# Side-chain swaps in a nanobody against a Haliscomenobacter sorting-domain protein

## The starting interface

The starting design, a 126-residue nanobody, lay across the strands of a secretion system C-terminal sorting domain-containing protein from Haliscomenobacter. Its CDR1 and CDR2 loops covered target Trp68, His70 and Thr75 to Met77, while CDR3 reached target Ile30 and Pro38 to Glu41. Its framework met target Phe66 and the loop from Lys34 to Gly36.

Target: MELGEIYILTEERTAVLDVKSDKPQRVSLIVQDKLGTPCFEQQINLEKGSQTLQFPVEGLKPGSYFVWLHYGNLTKMVSFKVNTSKPLKPEPKKNFLLNVKFFSW

Starting design: QVQLVESGGGLVQAGDSLRLSCAASGRTSSIIYMAWFRQAPGKEREFVAAIDWDGSDTYYADSVRGRFTISKDNAKNTVNLRMNSLKSEDTAIYYCAAMSLGDSSSSSGSLPILYWGQGTQVTVSS

Predicted structure:
């Protein structure tokens, strides 16, 4: 499993993460703030090869975050920043089996 | 339910080394990673290092990369942080954390649970 860097599509309020998987597999994508608090989790079915994952960043306060991808007994992490946003209620995306919940402290 | 117990903190001089340990007990089969965070007086808690449950991948904050090493003991559900070349700015309470997935078959609405230890003080004098 190889992870690219995360970048933000500011107008869509969406984070983008490129991944390359060596096989079809189910992964958990977990977003965690810089203090360690989990913000949301979603499960994604990956295909073999290169893919682009998207997840909403609406409702995340400005700051640094970690994204963990958990697959089997392995985990990969990348970090990203949200530069400016006000909290919004999360909206699930149907096309990606996303069910996103946002937590605030 | 996961319980985390840190040990190995203390008072040391700048340039010294120190080794922290964190023992996990309870329902450890659902742990996906373990990590160290720290909180200095008057500052927010910050990430230090993490290791996946398998022990194959490690991650470090830029401020400690090259000086600190996180590792996992094969037999004991124990994670260690070896801290070399300590500086006064490393003074903090160091917390062990473990992230555990709940039952992943139950609901897409369940968040992972982050368990915390009670912390161990590291003080670096100049």
């Amino acid at each position: 499993m190889e992870l690219g860097e995360i970048y933000i599509l500011t107008e869509e309020r969406t984070a983008v993460l490129d991944v390359k998987s060596d096989k079809p597999q189910r992964v958990s994508l977990i977003v965690q703030d810089k203090l360690g608090t989990p913000c949301f989790e979603q499960q994604i079915n990956l295909e073999k090869g290169s893919q682009t994952l998207q997840f909403p960043v609406e409702g995340l306060k400005p700051g640094s975050y970690f994204v963990w991808l958990h697959y089997g007994n392995l985990t990969k992490m990348v970090s990203f920043k949200v530069n400016t946003s006000k909290p919004l209620k999360p909206e699930p995306k149907k096309n990606f089996l996303l069910n996103v919940k946002f937590f605030s402290w | 339910q996961v319980q985390l117990v840190e040990s190995g903190g203390g008072l040391v001089q700048a340039g010294d080394s120190l080794r922290l340990s964190c023992a996990a007990s309870g329902r450890t089969s659902s742990i996906i990673y373990m990590a160290w965070f720290r909180q200095a007086p008057g500052k927010e808690r910050e990430f230090v290092a993490a290791i996946d449950w398998d022990g194959s991948d490690t991650y470090y904050a830029d401020s400690v990369r090259g000086r600190f090493t996180i590792s996992k003991d094969n037999a004991k559900n124990t994670v260690n942080l070896r801290m070399n070349s300590l500086k006064s700015e490393d003074t903090a309470i160091y917390y062990c954390a473990a992230m555990s997935l709940g039952d992943s078959s139950s609901s897409s609405g369940s968040l992972p649970i982050l368990y915390w230890g009670q912390g161990t003080q590291v003080t670096v004098s100049s």

All structures and binding outcomes here were computed predictions, not measurements. Each candidate was built on and compared with the template, the best design up to that point. Swaps refer to the binder, and numbering is sequential along each chain rather than by an antibody scheme.

## CDR contacts around target Trp68 and Lys76

The first candidate carried Tyr33→Gln + Asp54→Gln. In CDR1, Tyr33 had hydrogen-bonded to target Gln32 and rested on Trp68; in CDR2, Asp54 had only grazed target Asn73 and Leu74. The swaps rendered the binder far less potent in the prediction, and no reliable pose emerged. Polar glutamine may have been a poor cover for the tryptophan ring.

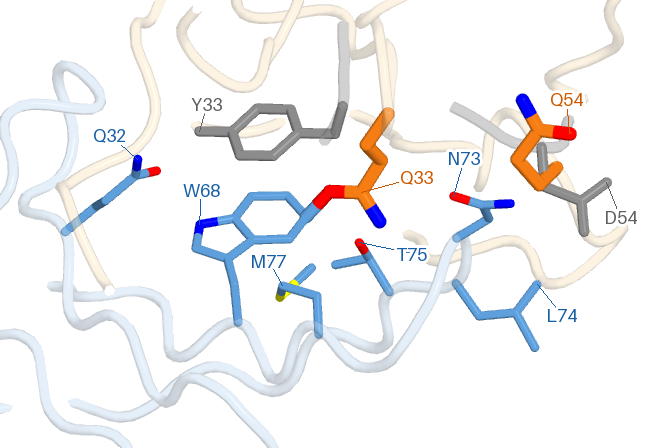
Tyr33→Gln + Asp54→Gln near target Gln32, Trp68, Asn73 and Leu74, with old side chains gray, new ones orange and target residues blue. Only one of the repeated predictions is pictured each time, with dashes for its possible hydrogen bonds; the discussion ignores those that don't recur across predictions.

Asp57→Leu + Leu114→Trp replaced a CDR2 salt bridge partner of target Lys76 and a CDR3 contact with target Gly36 and Pro38. Predicted binding deteriorated sharply, leaving the binder's placement uncertain. Leucine could not pair with the lysine's charge and tryptophan added considerable bulk, so either could have contributed.

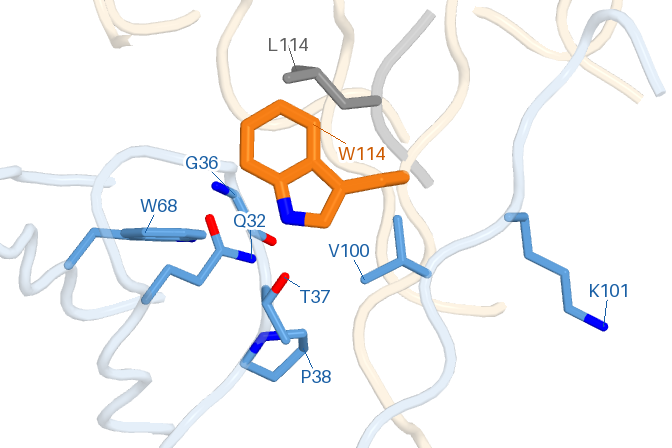
Leu114→Trp beside target Gln32, Gly36 and Pro38.

Tyr59→His + Met99→Val came next. Tyr59 had lain against target Trp68, Lys76 and Met77 and hydrogen-bonded to the backbone of Thr75 and Met77. Met99, in CDR3, had touched target Ile30, Gln32 and Pro38. With these swaps, the modelled complex seemed far more loosely bound and had no dependable arrangement. Both replacements were shorter and may have fallen short of these partners.

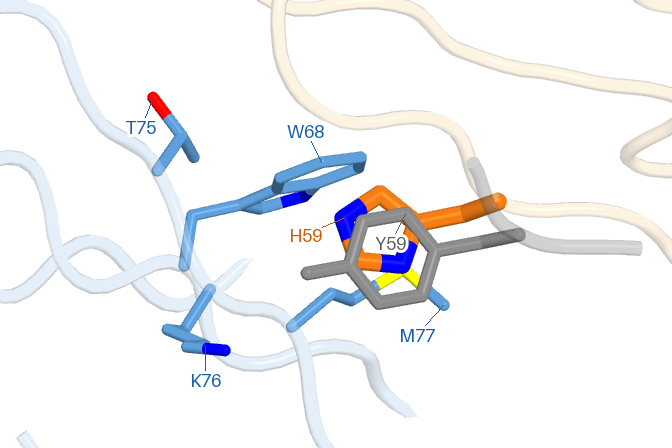
Tyr59→His near target Trp68, Thr75, Lys76 and Met77.

Asp52→Trp + Ser104→Asp altered a CDR2 residue touching target Thr75 and a CDR3 residue with no lasting contact. In their presence, predicted binding appeared greatly diminished, and the binder could not be placed with confidence. Crowding by the large indole ring was one plausible cause.

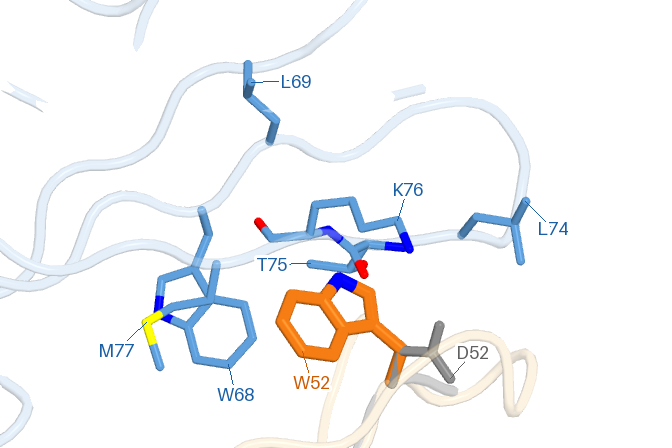
Asp52→Trp laid onto the earlier design's pose, near target Leu74, Thr75 and Lys76.

Tyr33→Arg + Asp54→Ser + Met99→Leu changed the binder's contacts with target Gln32 and Trp68, Asn73 and Leu74, and Ile30 and Pro38. Carrying them, the binder was predicted to interact far more weakly than the template, without a trustworthy pose. Arginine may have brought an unpaired charge to a largely nonpolar patch.

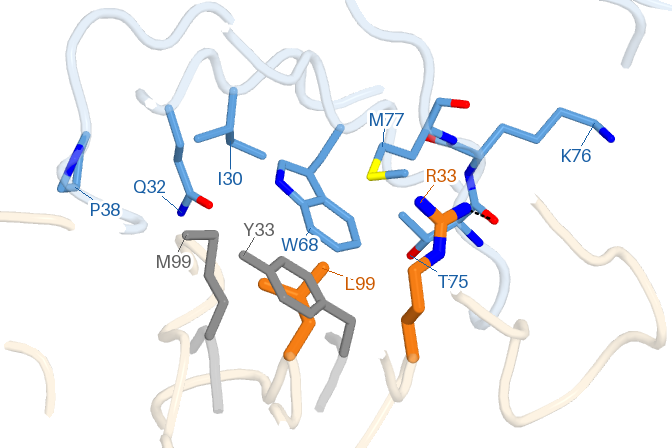
Tyr33→Arg and Met99→Leu near target Ile30, Gln32, Pro38 and Trp68.

Asp52→Ser + Asp57→Glu modified the neighbors of target Thr75 and Lys76. The pair rendered the binder far more potent in the prediction and became the template. Ser52 only brushed Thr75, while Glu57 kept the salt bridge and also lay along Lys76, a contact that binder Tyr59 gave up. Glutamate's extra reach or the removal of a nearby acid may have helped; the two were not separated.

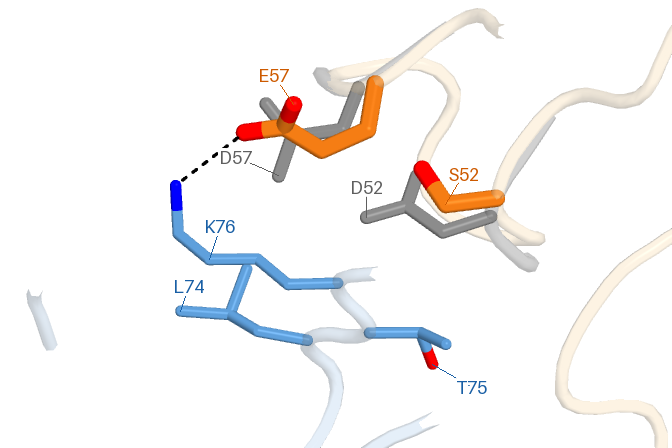
Asp52→Ser + Asp57→Glu beside target Leu74, Thr75 and Lys76.

## CDR1 and its neighbors across the target strands

Ile32→His + Tyr33→Gly recast adjacent CDR1 residues. Binder Ile32 had touched target His70 and made a backbone hydrogen bond to Thr75, while Tyr33 had engaged target Gln32 and Trp68. Predicted binding fell steeply, and no convincing pose remained. Glycine left no side chain to cover Trp68, which probably contributed.

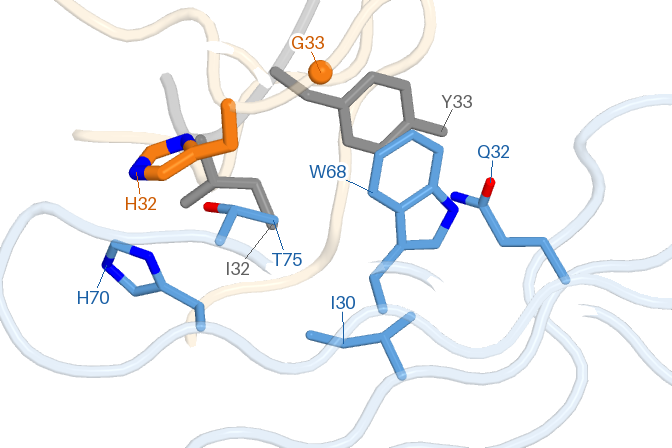
Ile32→His + Tyr33→Gly near target Gln32, Trp68, His70 and Thr75.

Glu57→Asp + Met99→Leu shortened the partner of target Lys76 and replaced the methionine lying on target Ile30 and Pro38. The modelled complex seemed far more loosely bound. Asp57 retained the salt bridge but no longer lay along the lysine, and Leu99 touched target Ile30 and Gln32 instead of Ile30 and Pro38. The charge pair was evidently not enough to preserve the template's fit.

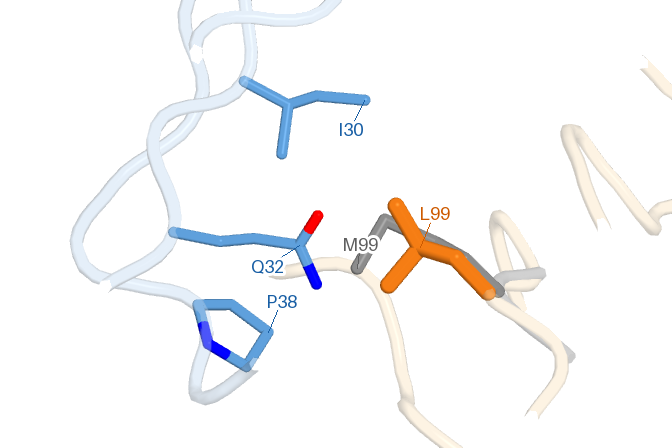
Met99→Leu beside target Ile30, Gln32 and Pro38.

Tyr33→Leu + Ser104→Arg + Ser105→Thr replaced the tyrosine at target Gln32 and Trp68 and two CDR3 serines without stable contacts. Predicted binding appeared greatly diminished. Leu33 still met Trp68 but lacked the hydrogen bond, and binder Met99 now touched Gln32. Arg104 skimmed target Ser28, Glu41 and Gln43, and Thr105 stayed free. These contacts did not single out a cause.

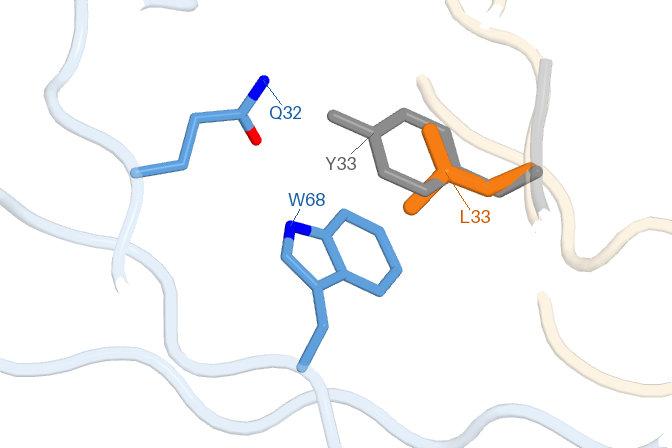
Tyr33→Leu beside target Gln32 and Trp68.

Tyr33→Val + Gly102→Pro changed the same tyrosine and a CDR3 glycine with no steady partner. Carrying them, the binder formed a stronger predicted interaction, and this candidate became the template. Val33 touched target Trp68, as binder Met99 now did. The hydrogen bond to target Gln32 disappeared, along with the binder's Ile32 bond to Thr75 and Leu101 packing against His70. Compact valine may have made room for the methionine, or Pro102, still off the target, may have stiffened CDR3.

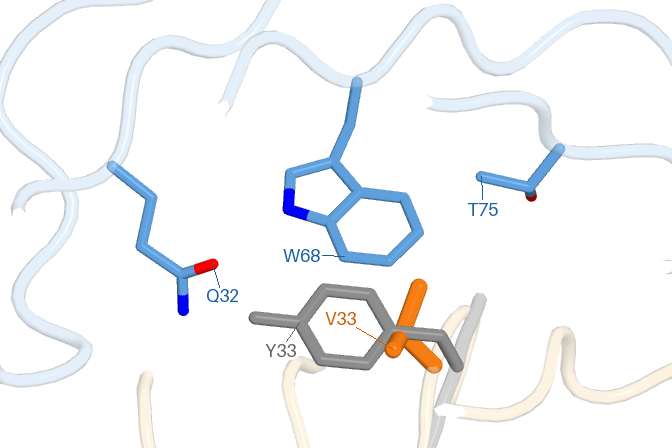
Tyr33→Val near target Gln32, Trp68 and Thr75.

## CDR3 and the target segment from Gly36 to Gln43

Ser105→Val + Leu111→Ile replaced a faint contact with target Gln43 and a leucine resting on target Pro38, Cys39 and Phe40. The swaps rendered the binder less potent in the prediction. Val105 found no steady partner, and Ile111 left the leucine's patch for target Phe103, although binder Leu101 regained His70. Branching nearer the backbone may have suited that patch poorly.

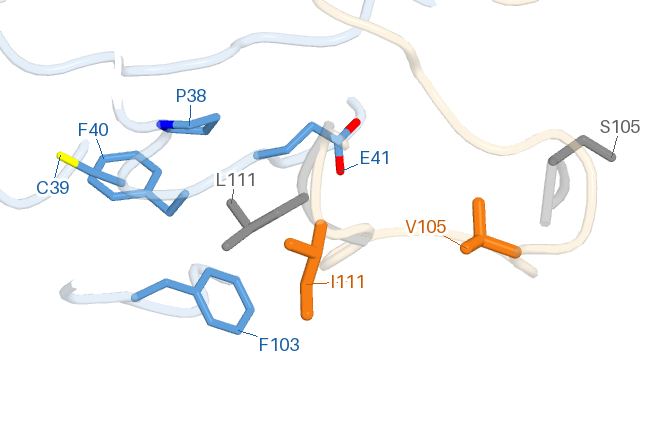
Leu111→Ile and Ser105→Val, with target Pro38, Cys39, Phe40 and Phe103.

Glu57→Ser + Met99→Leu + Leu114→Gln altered the contacts with target Lys76, Ile30 and Trp68, and Gly36 and Pro38, respectively. Predicted binding persisted about unchanged, and the template was kept. Ser57 lost the salt bridge and only grazed target Thr75, while Leu99 retained just Trp68. Gln114 stayed on Pro38 and hydrogen-bonded to the Gly36 backbone, and binder Leu101 met target His70. Gains may have offset losses.

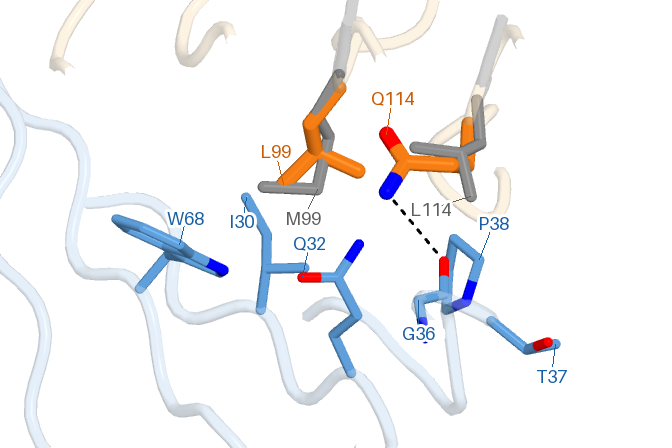
Met99→Leu and Leu114→Gln near target Ile30, Gly36, Pro38 and Trp68.

Ser110→His + Leu114→Trp enlarged a residue whose backbone hydrogen-bonded to target Glu41 and the leucine on target Gly36 and Pro38. The modelled complex seemed far more loosely bound. His110 touched Glu41 without that bond. Trp114 touched and hydrogen-bonded to target Gln32 and Gly36 but left Pro38. Binder Pro112 also lost Pro38 and Ala50 lost Trp68, suggesting that the added bulk had shifted the binder.

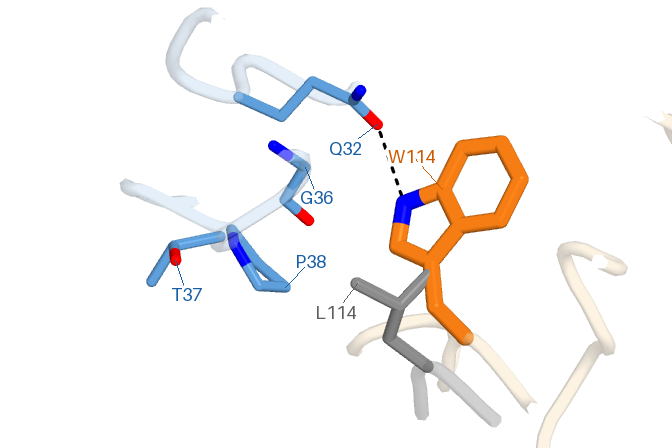
Leu114→Trp beside target Gln32, Gly36 and Pro38.

Glu57→Ser + Met99→Leu + Ser108→Tyr changed the partners of target Lys76, of Ile30 and Trp68, and of the Gln43 backbone, to which Ser108 had hydrogen-bonded. Predicted binding appeared greatly diminished. Ser57 merely brushed target Thr75 and Lys76, Leu99 moved to Gln32, and Tyr108 leaned on Gln43 without the bond. Binder Pro112 lost Pro38. The first two swaps had been tolerated alongside Gln114, implicating the tyrosine, the glutamine's absence, or both.

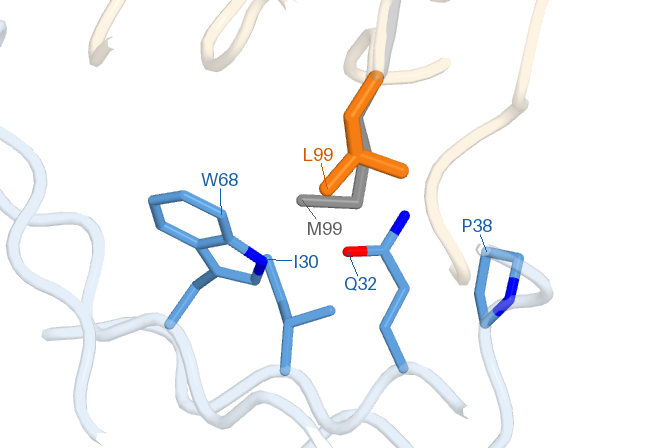
Met99→Leu near target Ile30, Gln32, Pro38 and Trp68.

## Contacts spanning both sides of the site

Val33→Leu + Leu101→Ser replaced the valine on target Trp68 and a leucine only lightly touching target His70. The predicted interaction was far weaker than the template's. Ser101 had no stable contact. Leu33 kept Trp68, but binder Met99 moved from that ring to target Gln32. The earlier Leu33 candidate had also placed Met99 on Gln32, so leucine may have obstructed the methionine.

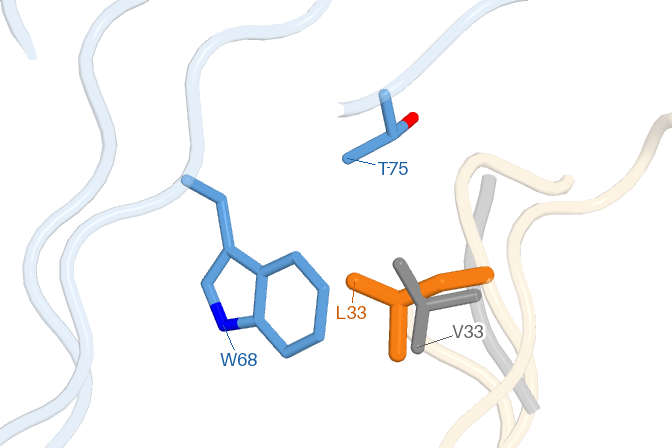
Val33→Leu beside target Trp68 and Thr75.

Tyr59→Ser + Leu111→Met + Leu114→Pro changed residues covering target Trp68, Lys76 and Met77, Pro38 to Phe40, and Gly36 and Pro38. They rendered the binder far less potent in the prediction, with no secure placement. Serine removed a broad aromatic surface and proline may have distorted CDR3, though no swap was isolated.

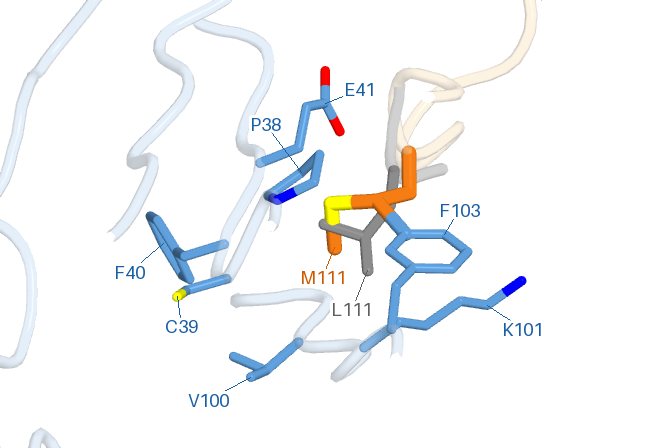
Leu111→Met near target Pro38, Cys39, Phe40 and Phe103.

Ser104→Gly + Ser110→Gly + Leu114→Gln replaced an unengaged serine, the serine bonded through its backbone to target Glu41, and the leucine on target Gly36 and Pro38. Predicted binding improved, and this became the template. Gly104 remained free and Gly110 preserved the backbone bond. Gln114 again hydrogen-bonded to the Gly36 backbone while touching Pro38, which binder Met99 also reached. The amide plausibly suited this exposed backbone, although the glycines may have helped the loop settle.

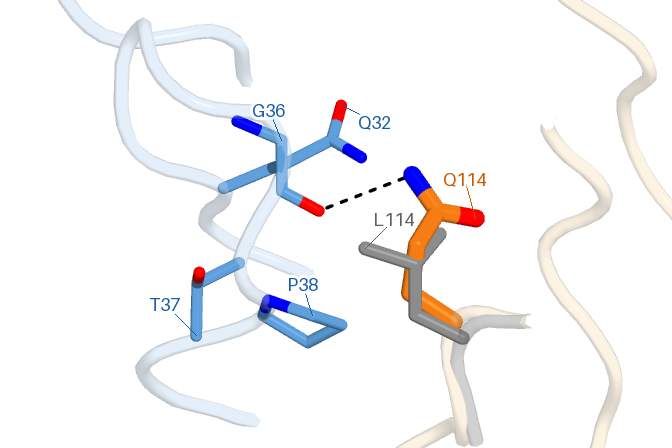
Leu114→Gln beside target Gly36, Thr37 and Pro38.

Ala50→Val + Asp54→Phe enlarged CDR2 residues that had touched target Trp68 and grazed target Asn73 and Leu74. The modelled complex seemed far more loosely bound. Val50 kept Trp68, Phe54 reached target His70 and Asn73, and Gln114 gained contact with Gly36. However, binder Tyr59 lost Trp68, Val33 lost Thr75, and Arg45 lost its hydrogen bond to the Leu35 backbone. The extra volume probably disturbed the wider fit.

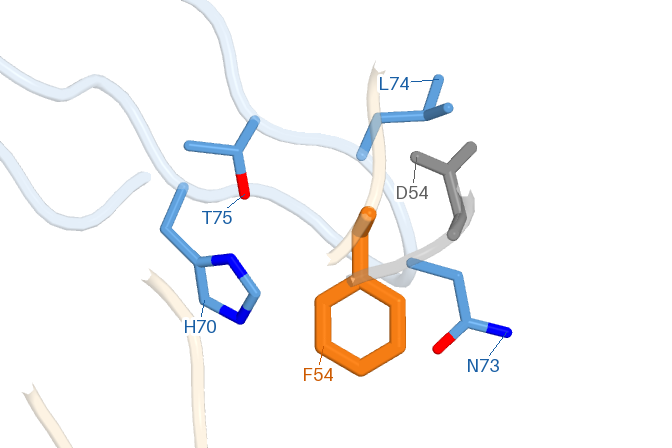
Asp54→Phe near target His70, Asn73 and Leu74.

## The final interface

The best design carried Tyr33→Val + Asp52→Ser + Asp57→Glu + Gly102→Pro + Ser104→Gly + Ser110→Gly + Leu114→Gln. It was predicted to bind far better than the starting design, with a confidently modelled interface.

Final design: QVQLVESGGGLVQAGDSLRLSCAASGRTSSIIVMAWFRQAPGKEREFVAAISWDGSETYYADSVRGRFTISKDNAKNTVNLRMNSLKSEDTAIYYCAAMSLPDGSSSSGGLPIQYWGQGTQVTVSS

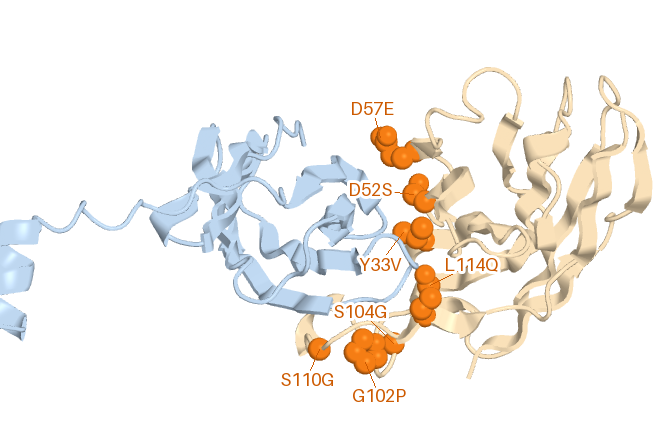
The whole final complex, with the target pale blue, the binder pale orange and side chains that differ from the start as orange spheres.

The predictions favored a close-fitting, mostly nonpolar cover for target Trp68, supplied by compact Val33 and Ala50, aromatic Tyr59 and flexible Met99. Tyr59 also bonded to the target Met77 backbone, and Met99 extended to target Ile30 and Pro38. Nearby, they favored a small residue at binder position 52 together with glutamate at 57 against target Lys76, although that salt bridge was not indispensable.

In CDR3, the favored arrangement placed Leu111 and Pro112 along target Pro38 to Glu41, a small residue at 110 with its backbone bonded to Glu41, and glutamine at 114 bonded to the Gly36 backbone. The framework's Phe37, Glu44, Arg45 and Phe47 met target Lys34 to Gly36 and Phe66, but were never varied.

Because every candidate combined swaps, individual preferences remained inferences. The predictions argued against bulky rings at binder positions 52, 54, 108, 110 and 114, against shrinking Tyr59 or replacing Leu111, and against glutamine, arginine, glycine or leucine at 33. They also disfavored new contacts that came at the expense of existing ones around target Trp68 and Pro38.